Side-chain swaps in an antibody against a zinc ribbon protein

The target is a zinc ribbon protein from Pseudomonadota, or possibly one domain of it. Its sequence is: MMIPKNGSHVTAPFVSRYLIAHACFACRRSWKLPVLFGGVGEGGRSCPACGGGLCLMGRSFKAPKRTDVAQWRKVEALWRRGYRFWSYRSHPGAEPLPATLKEVSGFLRRNPDHPMRLKPARAAAGWR

The site is formed mostly by helices and loops, with a small piece of strand. The binder is an antibody Fv, and its starting heavy and light chains are: VH: EVTLKESGPALVKPTQTLTLTCTFSGFSFSTANLLIGWIRQPPGKALEWLANILSSDFIRYNPSLKNRLTISKDTSKNQVVLTMTNMDPVDTATYYCARDDLLALDVWGQGTMVTVSS VL: DIQMTQSPSSLSASVGDRVTITCLASEDIAESLAWYQQKPGKAPKLLIYAANKLESGVPSRFSGSGSGTDYTLTISSLQPEDFATYYCQQDLSAEFTFGGGTKVEIK

Structure prediction before any mutation:
Amino acid sequence: MMIPKNGSHVTAPFVSRYLIAHACFACRRSWKLPVLFGGVGEGGRSCPACGGGLCLMGRSFKAPKRTDVAQWRKVEALWRRGYRFWSYRSHPGAEPLPATLKEVSGFLRRNPDHPMRLKPARAAAGWR
Amino acid sequence: EVTLKESGPALVKPTQTLTLTCTFSGFSFSTANLLIGWIRQPPGKALEWLANILSSDFIRYNPSLKNRLTISKDTSKNQVVLTMTNMDPVDTATYYCARDDLLALDVWGQGTMVTVSS
Amino acid sequence: DIQMTQSPSSLSASVGDRVTITCLASEDIAESLAWYQQKPGKAPKLLIYAANKLESGVPSRFSGSGSGTDYTLTISSLQPEDFATYYCQQDLSAEFTFGGGTKVEIK
């Protein structure tokens, strides 16, 4: 009996069983869509309203009112800095995401290693 | 050491499409956490931001130029490509690529001069 | 979109002078502001990020301050190598905007 060196199963791409919030920052709109797992793609989902890119937000994302520009700018500023809007259940001691745009800069400075932040590629080389 | 280098034609005729490539080294490219920007500077004038790319799902263009610009990543080559259509003599500038480490544009290429003339 | 108004557009100063450059944003940018130095024929160099954080390797005579819409770069004692053009830039929005620049010339 040979010990397998690797899994013989290469799973086909599949769609998540859960709908997860995606946002279009240009339109200030959100859609809940399944996430494609196992697919390799640089291409994302298209915004149904404008055709622009949809950004994966996270299961706990609550979209601001479309007219609340300050809240949408806050969300985008956090998102592009690697933050995602997942549940805090496994991270009860982590600082909550800021409530206002004015708080974002301070929040980022206090939290270089926040659990909701995706690691940048240079994290292996250190943060500055 | 992280470095970026712009490459492309030094001379482009009016109406042609400019394609610029930013190649970086000393750093593994991630689509999730690094932003690459393009900035230009006409001779003797101020810096003008053109485009940013973080991922295929997060791209921003200067609104005054958005119909002329396309930016993409090729992570296998550590490259970002900017395409600008319908070039005009007023687009003559030095074109820079720069890395945003999620805090600021901390590493800049040396720039490449692009002249648009007949 | 967020407009950045930088002043003065140029100034003349002597070595040892204290130099102050201002940058006004058209709206609150939450300290999401950087300062760059550019010498002729060279790429810009980051000096200050997040309004008041000094980039590694930048001399301590450079400092940034401000909040909301009003920001300032200060050079406490101007040195010969500081004669350059300085730019502010907001990055609150991912649609970056630069100020018009301030050329600092030797008197």

All structures and binding outcomes here are computed, and none is measured in an experiment. Residues are numbered sequentially along each chain, without an antibody numbering scheme. Each step makes one swap in the incumbent, the best design so far, and only improvements are carried forward.

Does the heavy-chain R60L variant clear the bar set by the starting design? No, it is predicted to fall far short. Heavy-chain Arg60, in CDR-H2, forms a salt bridge with target Glu76. Leucine is shorter and uncharged, so it cannot do the same. That may contribute, but the variant cannot be placed reliably on the target, and its contacts are unknown.

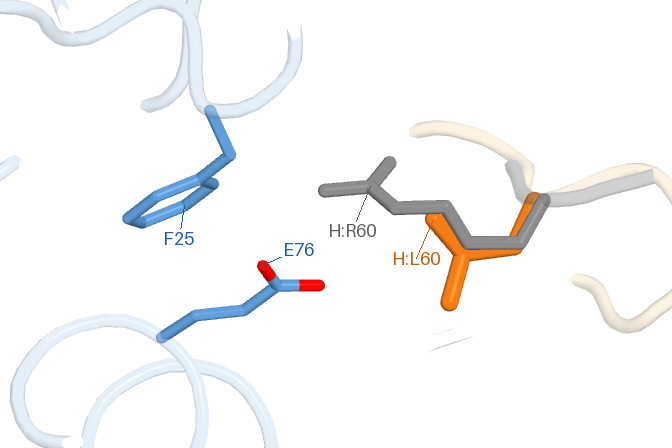
Heavy-chain R60L, with the variant laid onto the earlier pose, shows the old side chain in gray, the new in orange, and target Phe25 and Glu76 in blue. These views use one predicted model apiece and draw its polar contacts as dashes; a bond that most other predictions lack is treated as absent in the text.

Is the heavy-chain S28I variant expected to bind worse? No, about equally, and the incumbent stays. In CDR-H1, the serine only grazes target Ala121, and isoleucine finds no lasting partner, which suggests a peripheral position. The salt bridge from light-chain Asp28 to target Lys102 disappears at no evident cost.

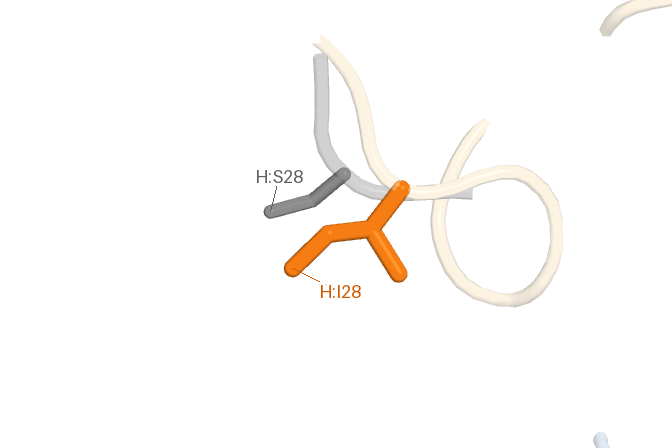
Heavy-chain S28I is shown with the old binder laid onto the new pose and no target residue near enough to draw.

What verdict describes the predicted effect of light-chain D91Y on binding? Decline. Light-chain Asp91, in CDR-L3, makes a salt bridge with target Arg81, and its backbone hydrogen-bonds to target Arg80 and Arg81. A bulky, neutral tyrosine plausibly suits these arginines less than a small acid does, though the variant's placement is too uncertain to confirm this.

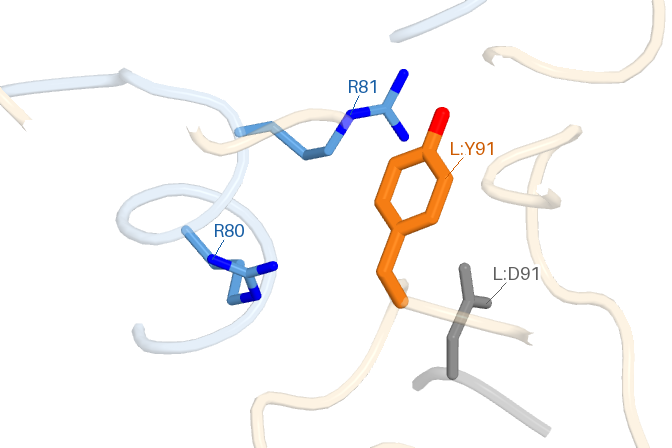
Light-chain D91Y is shown beside target Arg80 and Arg81.

Is heavy-chain D101E an improvement over the incumbent? No, it is modelled as on par and is not kept. The CDR-H3 aspartate lies against target Arg122 in a salt bridge, whereas the longer glutamate rests on target Pro120. The binder shifts, and heavy-chain Asn33 leaves target Leu118 to hydrogen-bond with target Arg84 and the backbone of Trp79 and Arg80. These gains and losses may cancel.

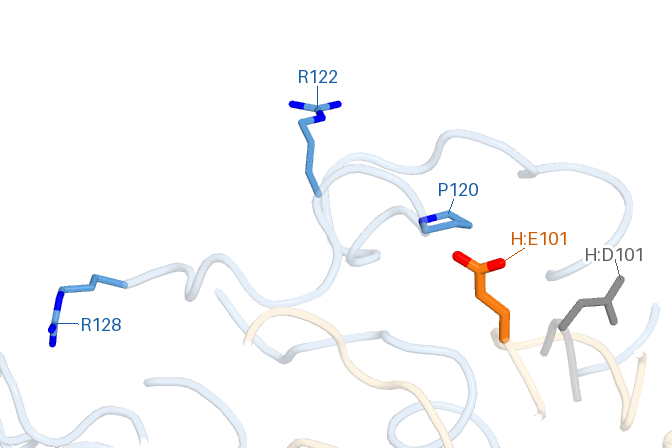
Heavy-chain D101E is shown with target Pro120, Arg122 and Arg128.

Is binding enhanced by heavy-chain S56N? Yes, it is predicted to be, and this variant becomes the incumbent. The CDR-H2 serine hydrogen-bonds to the backbone of target Gly43, while the larger asparagine lies against target Trp79. The binder also resettles. Heavy-chain Asp100 gains a salt bridge with target Arg80, heavy-chain Leu103 meets target Trp127, and light-chain Glu31 hydrogen-bonds to target Ser105, while some packing on target Glu76 and Arg109 is lost. The benefit may come from this wider rearrangement.

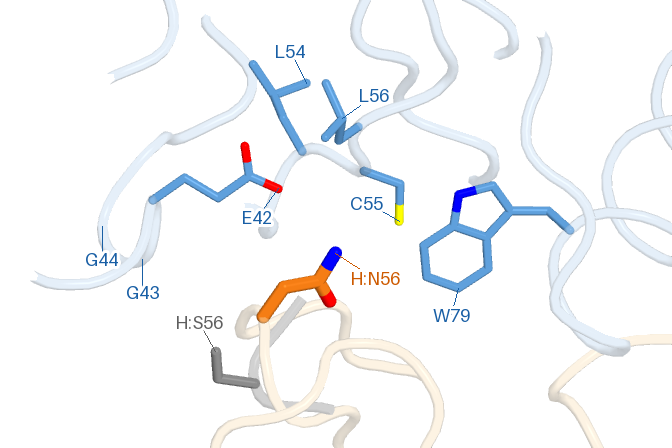
Heavy-chain S56N is shown among target residues including Gly43, Cys55 and Trp79.

Does heavy-chain A104M at least match the incumbent? No, its computed binding falls short. At this CDR-H3 position, alanine and methionine both just brush target Arg122. Elsewhere, packing on target Leu101, Leu118 and Trp127 is lost, so the extra bulk seems to disturb the fit without adding anything.

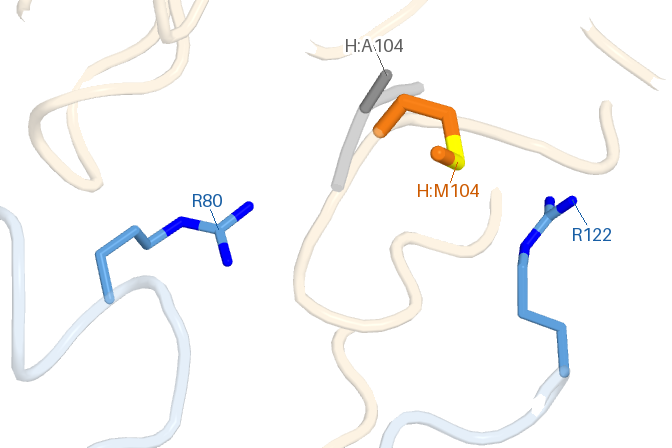
Heavy-chain A104M is shown with target Arg80 and Arg122.

Is the light-chain N52D variant going to bind worse? No, it is predicted to bind far better, and it becomes the incumbent. The CDR-L2 asparagine scarcely reaches target Arg109, whereas aspartate, similar in shape but negatively charged, forms a salt bridge with it. That pairing is the likeliest cause, though other contacts change too. Heavy-chain Asn33 gains a hydrogen bond to the backbone of target Lys119, for example, and heavy-chain Arg60 loses its bridge to target Glu76, which therefore seems dispensable here.

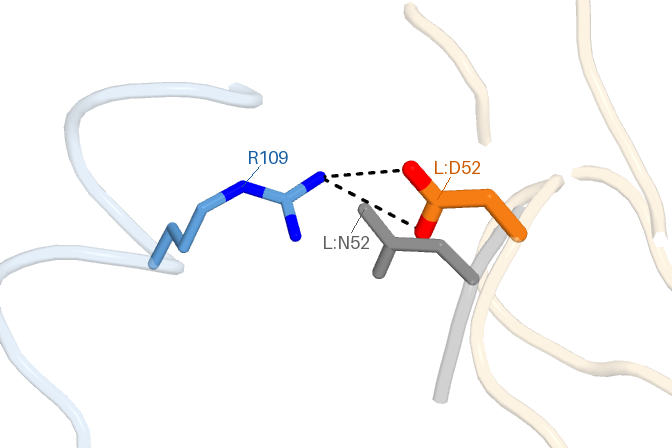
Light-chain N52D is shown beside target Arg109.

What does heavy-chain L102G mean for modelled binding? Decline. This CDR-H3 leucine skims target Arg80, Arg81 and Gly82, and glycine stays faintly in touch with the arginines. Packing is lost on target Trp79 and Leu118, though contacts are gained elsewhere. Glycine's flexibility may loosen the loop, but the contacts do not settle the cause.

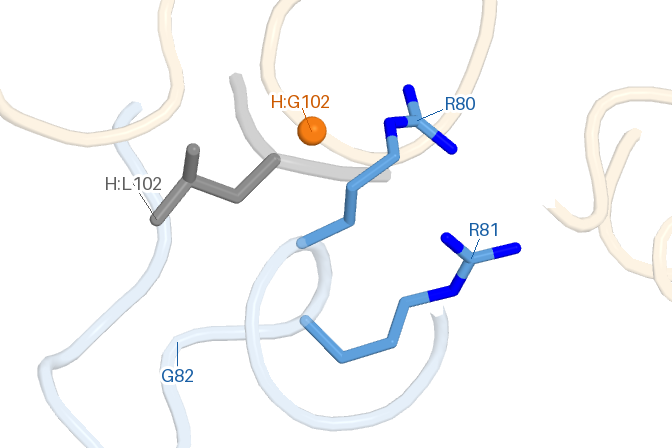
Heavy-chain L102G is shown with target Arg80, Arg81 and Gly82.

Does light-chain E31L improve on the incumbent? No, it is a predicted setback. The CDR-L1 glutamate lies against target Ser105 and hydrogen-bonds to it. Leucine touches both Ser105 and target Arg109, but its side chain offers neither a hydrogen bond nor a charge, probably a poor match for this polar patch.

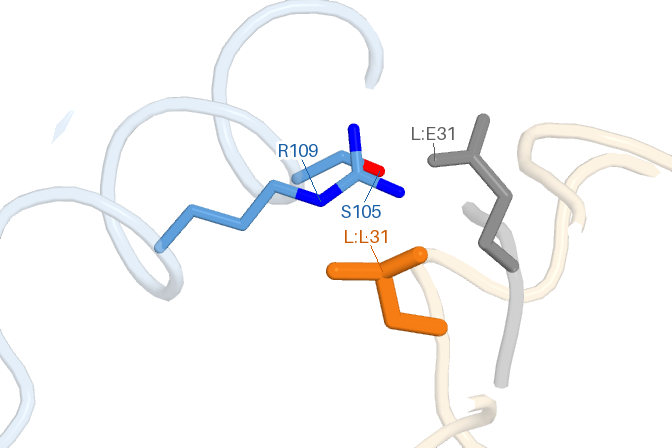
Light-chain E31L is shown with target Ser105 and Arg109.

Does heavy-chain A104Q enhance binding? No, computed binding is diminished. The alanine now grazes target Arg80, while glutamine holds no consistent contact. The hydrogen bond to target Lys119 goes, as does some packing on target Arg73 and Leu101. Since both polar and nonpolar replacements fare worse, size is the likely problem.

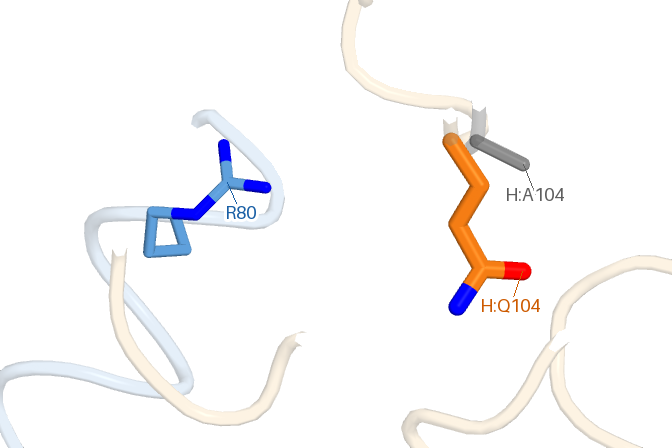
Heavy-chain A104Q is shown near target Arg80.

Does light-chain S32N clear the incumbent's bar? No, it is predicted to fall short. Serine and asparagine at this CDR-L1 position both hydrogen-bond to target Arg81, so the contacts do not explain the difference.

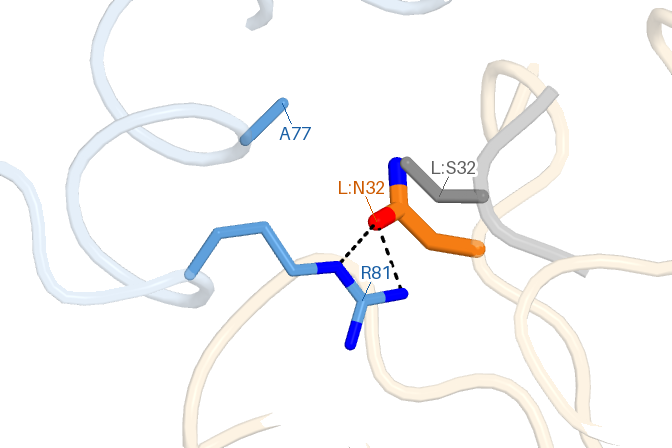
Light-chain S32N is shown with target Ala77 and Arg81.

Is the heavy-chain N56S variant expected to bind worse? Yes, far worse. The asparagine now lightly touches target Gly41 through Gly44, Trp79 and Arg84, while the restored serine keeps no stable contact. The binder moves, gaining contacts with target Glu76 but losing others, including the hydrogen bond to target Lys119. Together with the earlier opposite swap, this suggests that asparagine helps set how the antibody sits.

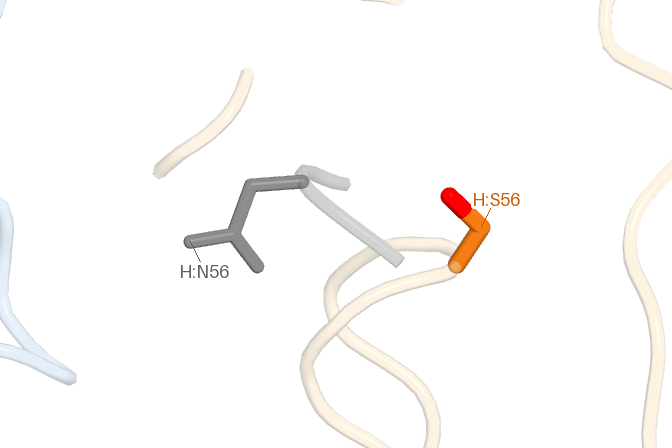
Heavy-chain N56S is shown with the old binder laid onto the new pose and no target residue within drawing range.

Which word sums up the computed effect of heavy-chain D100R on binding? Decline. The CDR-H3 aspartate forms a salt bridge with target Arg80. Arginine lies against that residue and hydrogen-bonds to its backbone, but puts two positive charges together. Repulsion probably outweighs the added contacts, and light-chain Ser32 also loses its bond to target Arg81.

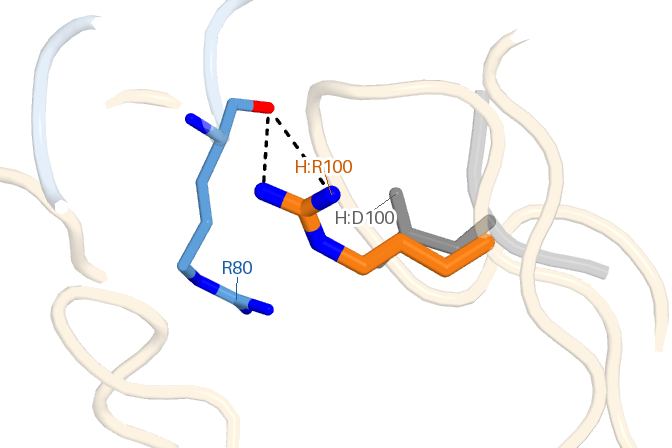
Heavy-chain D100R is shown beside target Arg80.

Is light-chain E27G an improvement over the incumbent? No, it is predicted to be a large step backward. The CDR-L1 glutamate forms a salt bridge with target Arg73, and glycine offers no dependable contact in its place. The lost charge pair is the simplest explanation, perhaps compounded by a floppier loop.

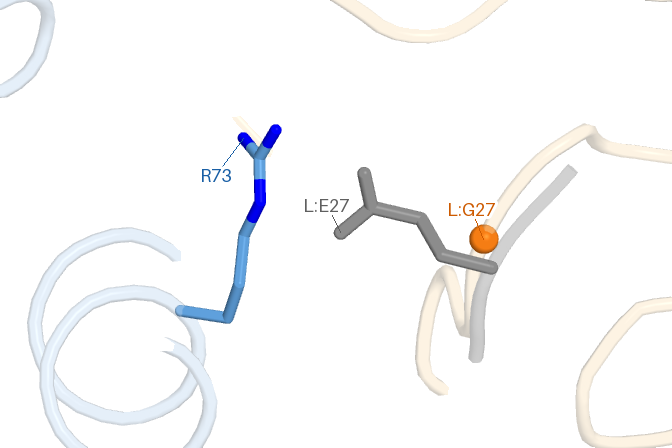
Light-chain E27G is shown beside target Arg73.

Is binding enhanced by heavy-chain F58A? Yes, modelled binding is enhanced, and the swap is kept. The CDR-H2 phenylalanine rests against target Gly53, Cys55 and Trp79, whereas alanine merely brushes the first two. However, heavy-chain Asp57 gains a backbone-to-backbone hydrogen bond with target Gly53, and heavy-chain Arg60 settles against target Phe25 and Ala26. Removing the ring may let the loop approach more closely, outweighing lost contacts with target Leu101, Leu118 and Lys119.

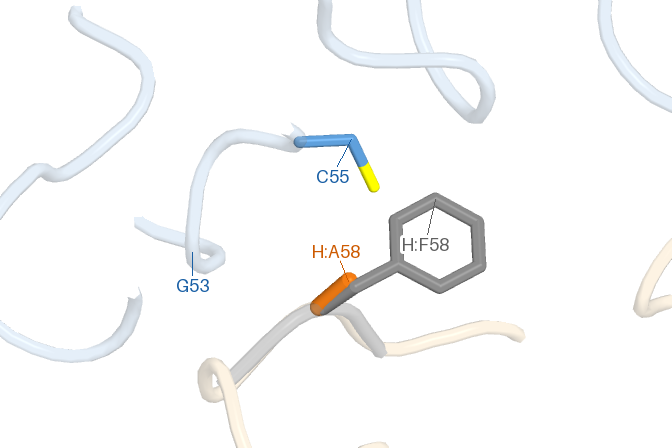
Heavy-chain F58A is shown with target Gly53 and Cys55, with the old binder laid onto the new pose.

The best design overall carries heavy-chain S56N and F58A and light-chain N52D. It is predicted to bind far better than the start, with a confidently modelled interface. Its sequence is: VH: EVTLKESGPALVKPTQTLTLTCTFSGFSFSTANLLIGWIRQPPGKALEWLANILSNDAIRYNPSLKNRLTISKDTSKNQVVLTMTNMDPVDTATYYCARDDLLALDVWGQGTMVTVSS VL: DIQMTQSPSSLSASVGDRVTITCLASEDIAESLAWYQQKPGKAPKLLIYAADKLESGVPSRFSGSGSGTDYTLTISSLQPEDFATYYCQQDLSAEFTFGGGTKVEIK

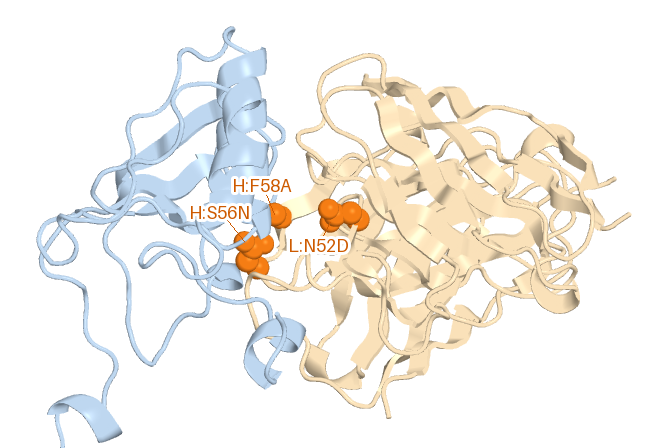
The whole final complex is shown with the target in pale blue, the binder in pale orange, and side chains that differ from the start as orange spheres.

What does this target want from a binder? The predictions chiefly favor acidic side chains facing its arginines. In the final complex, light-chain Asp91 pairs with target Arg80 and light-chain Glu31 with target Arg109, while heavy-chain Asp101 and light-chain Glu55 pair with target Arg122. Acids are also favored at light-chain 27 and 52 and heavy-chain 100, although their earlier salt bridges do not appear in the final model. Leucines supply packing, with heavy-chain Leu54 on target Trp79, heavy-chain Leu103 on target Trp127, and light-chain Leu92 on target Leu101.

Among the residues tried, the predictions prefer Asn56, Ala58, Arg60, Leu102 and Ala104 in the heavy chain and Ser32 in the light chain. They disfavor adding positive charge beside target Arg80, replacing interface acids with neutral residues, putting glycine at heavy-chain 102 or light-chain 27, and placing bulk at heavy-chain 58 or 104.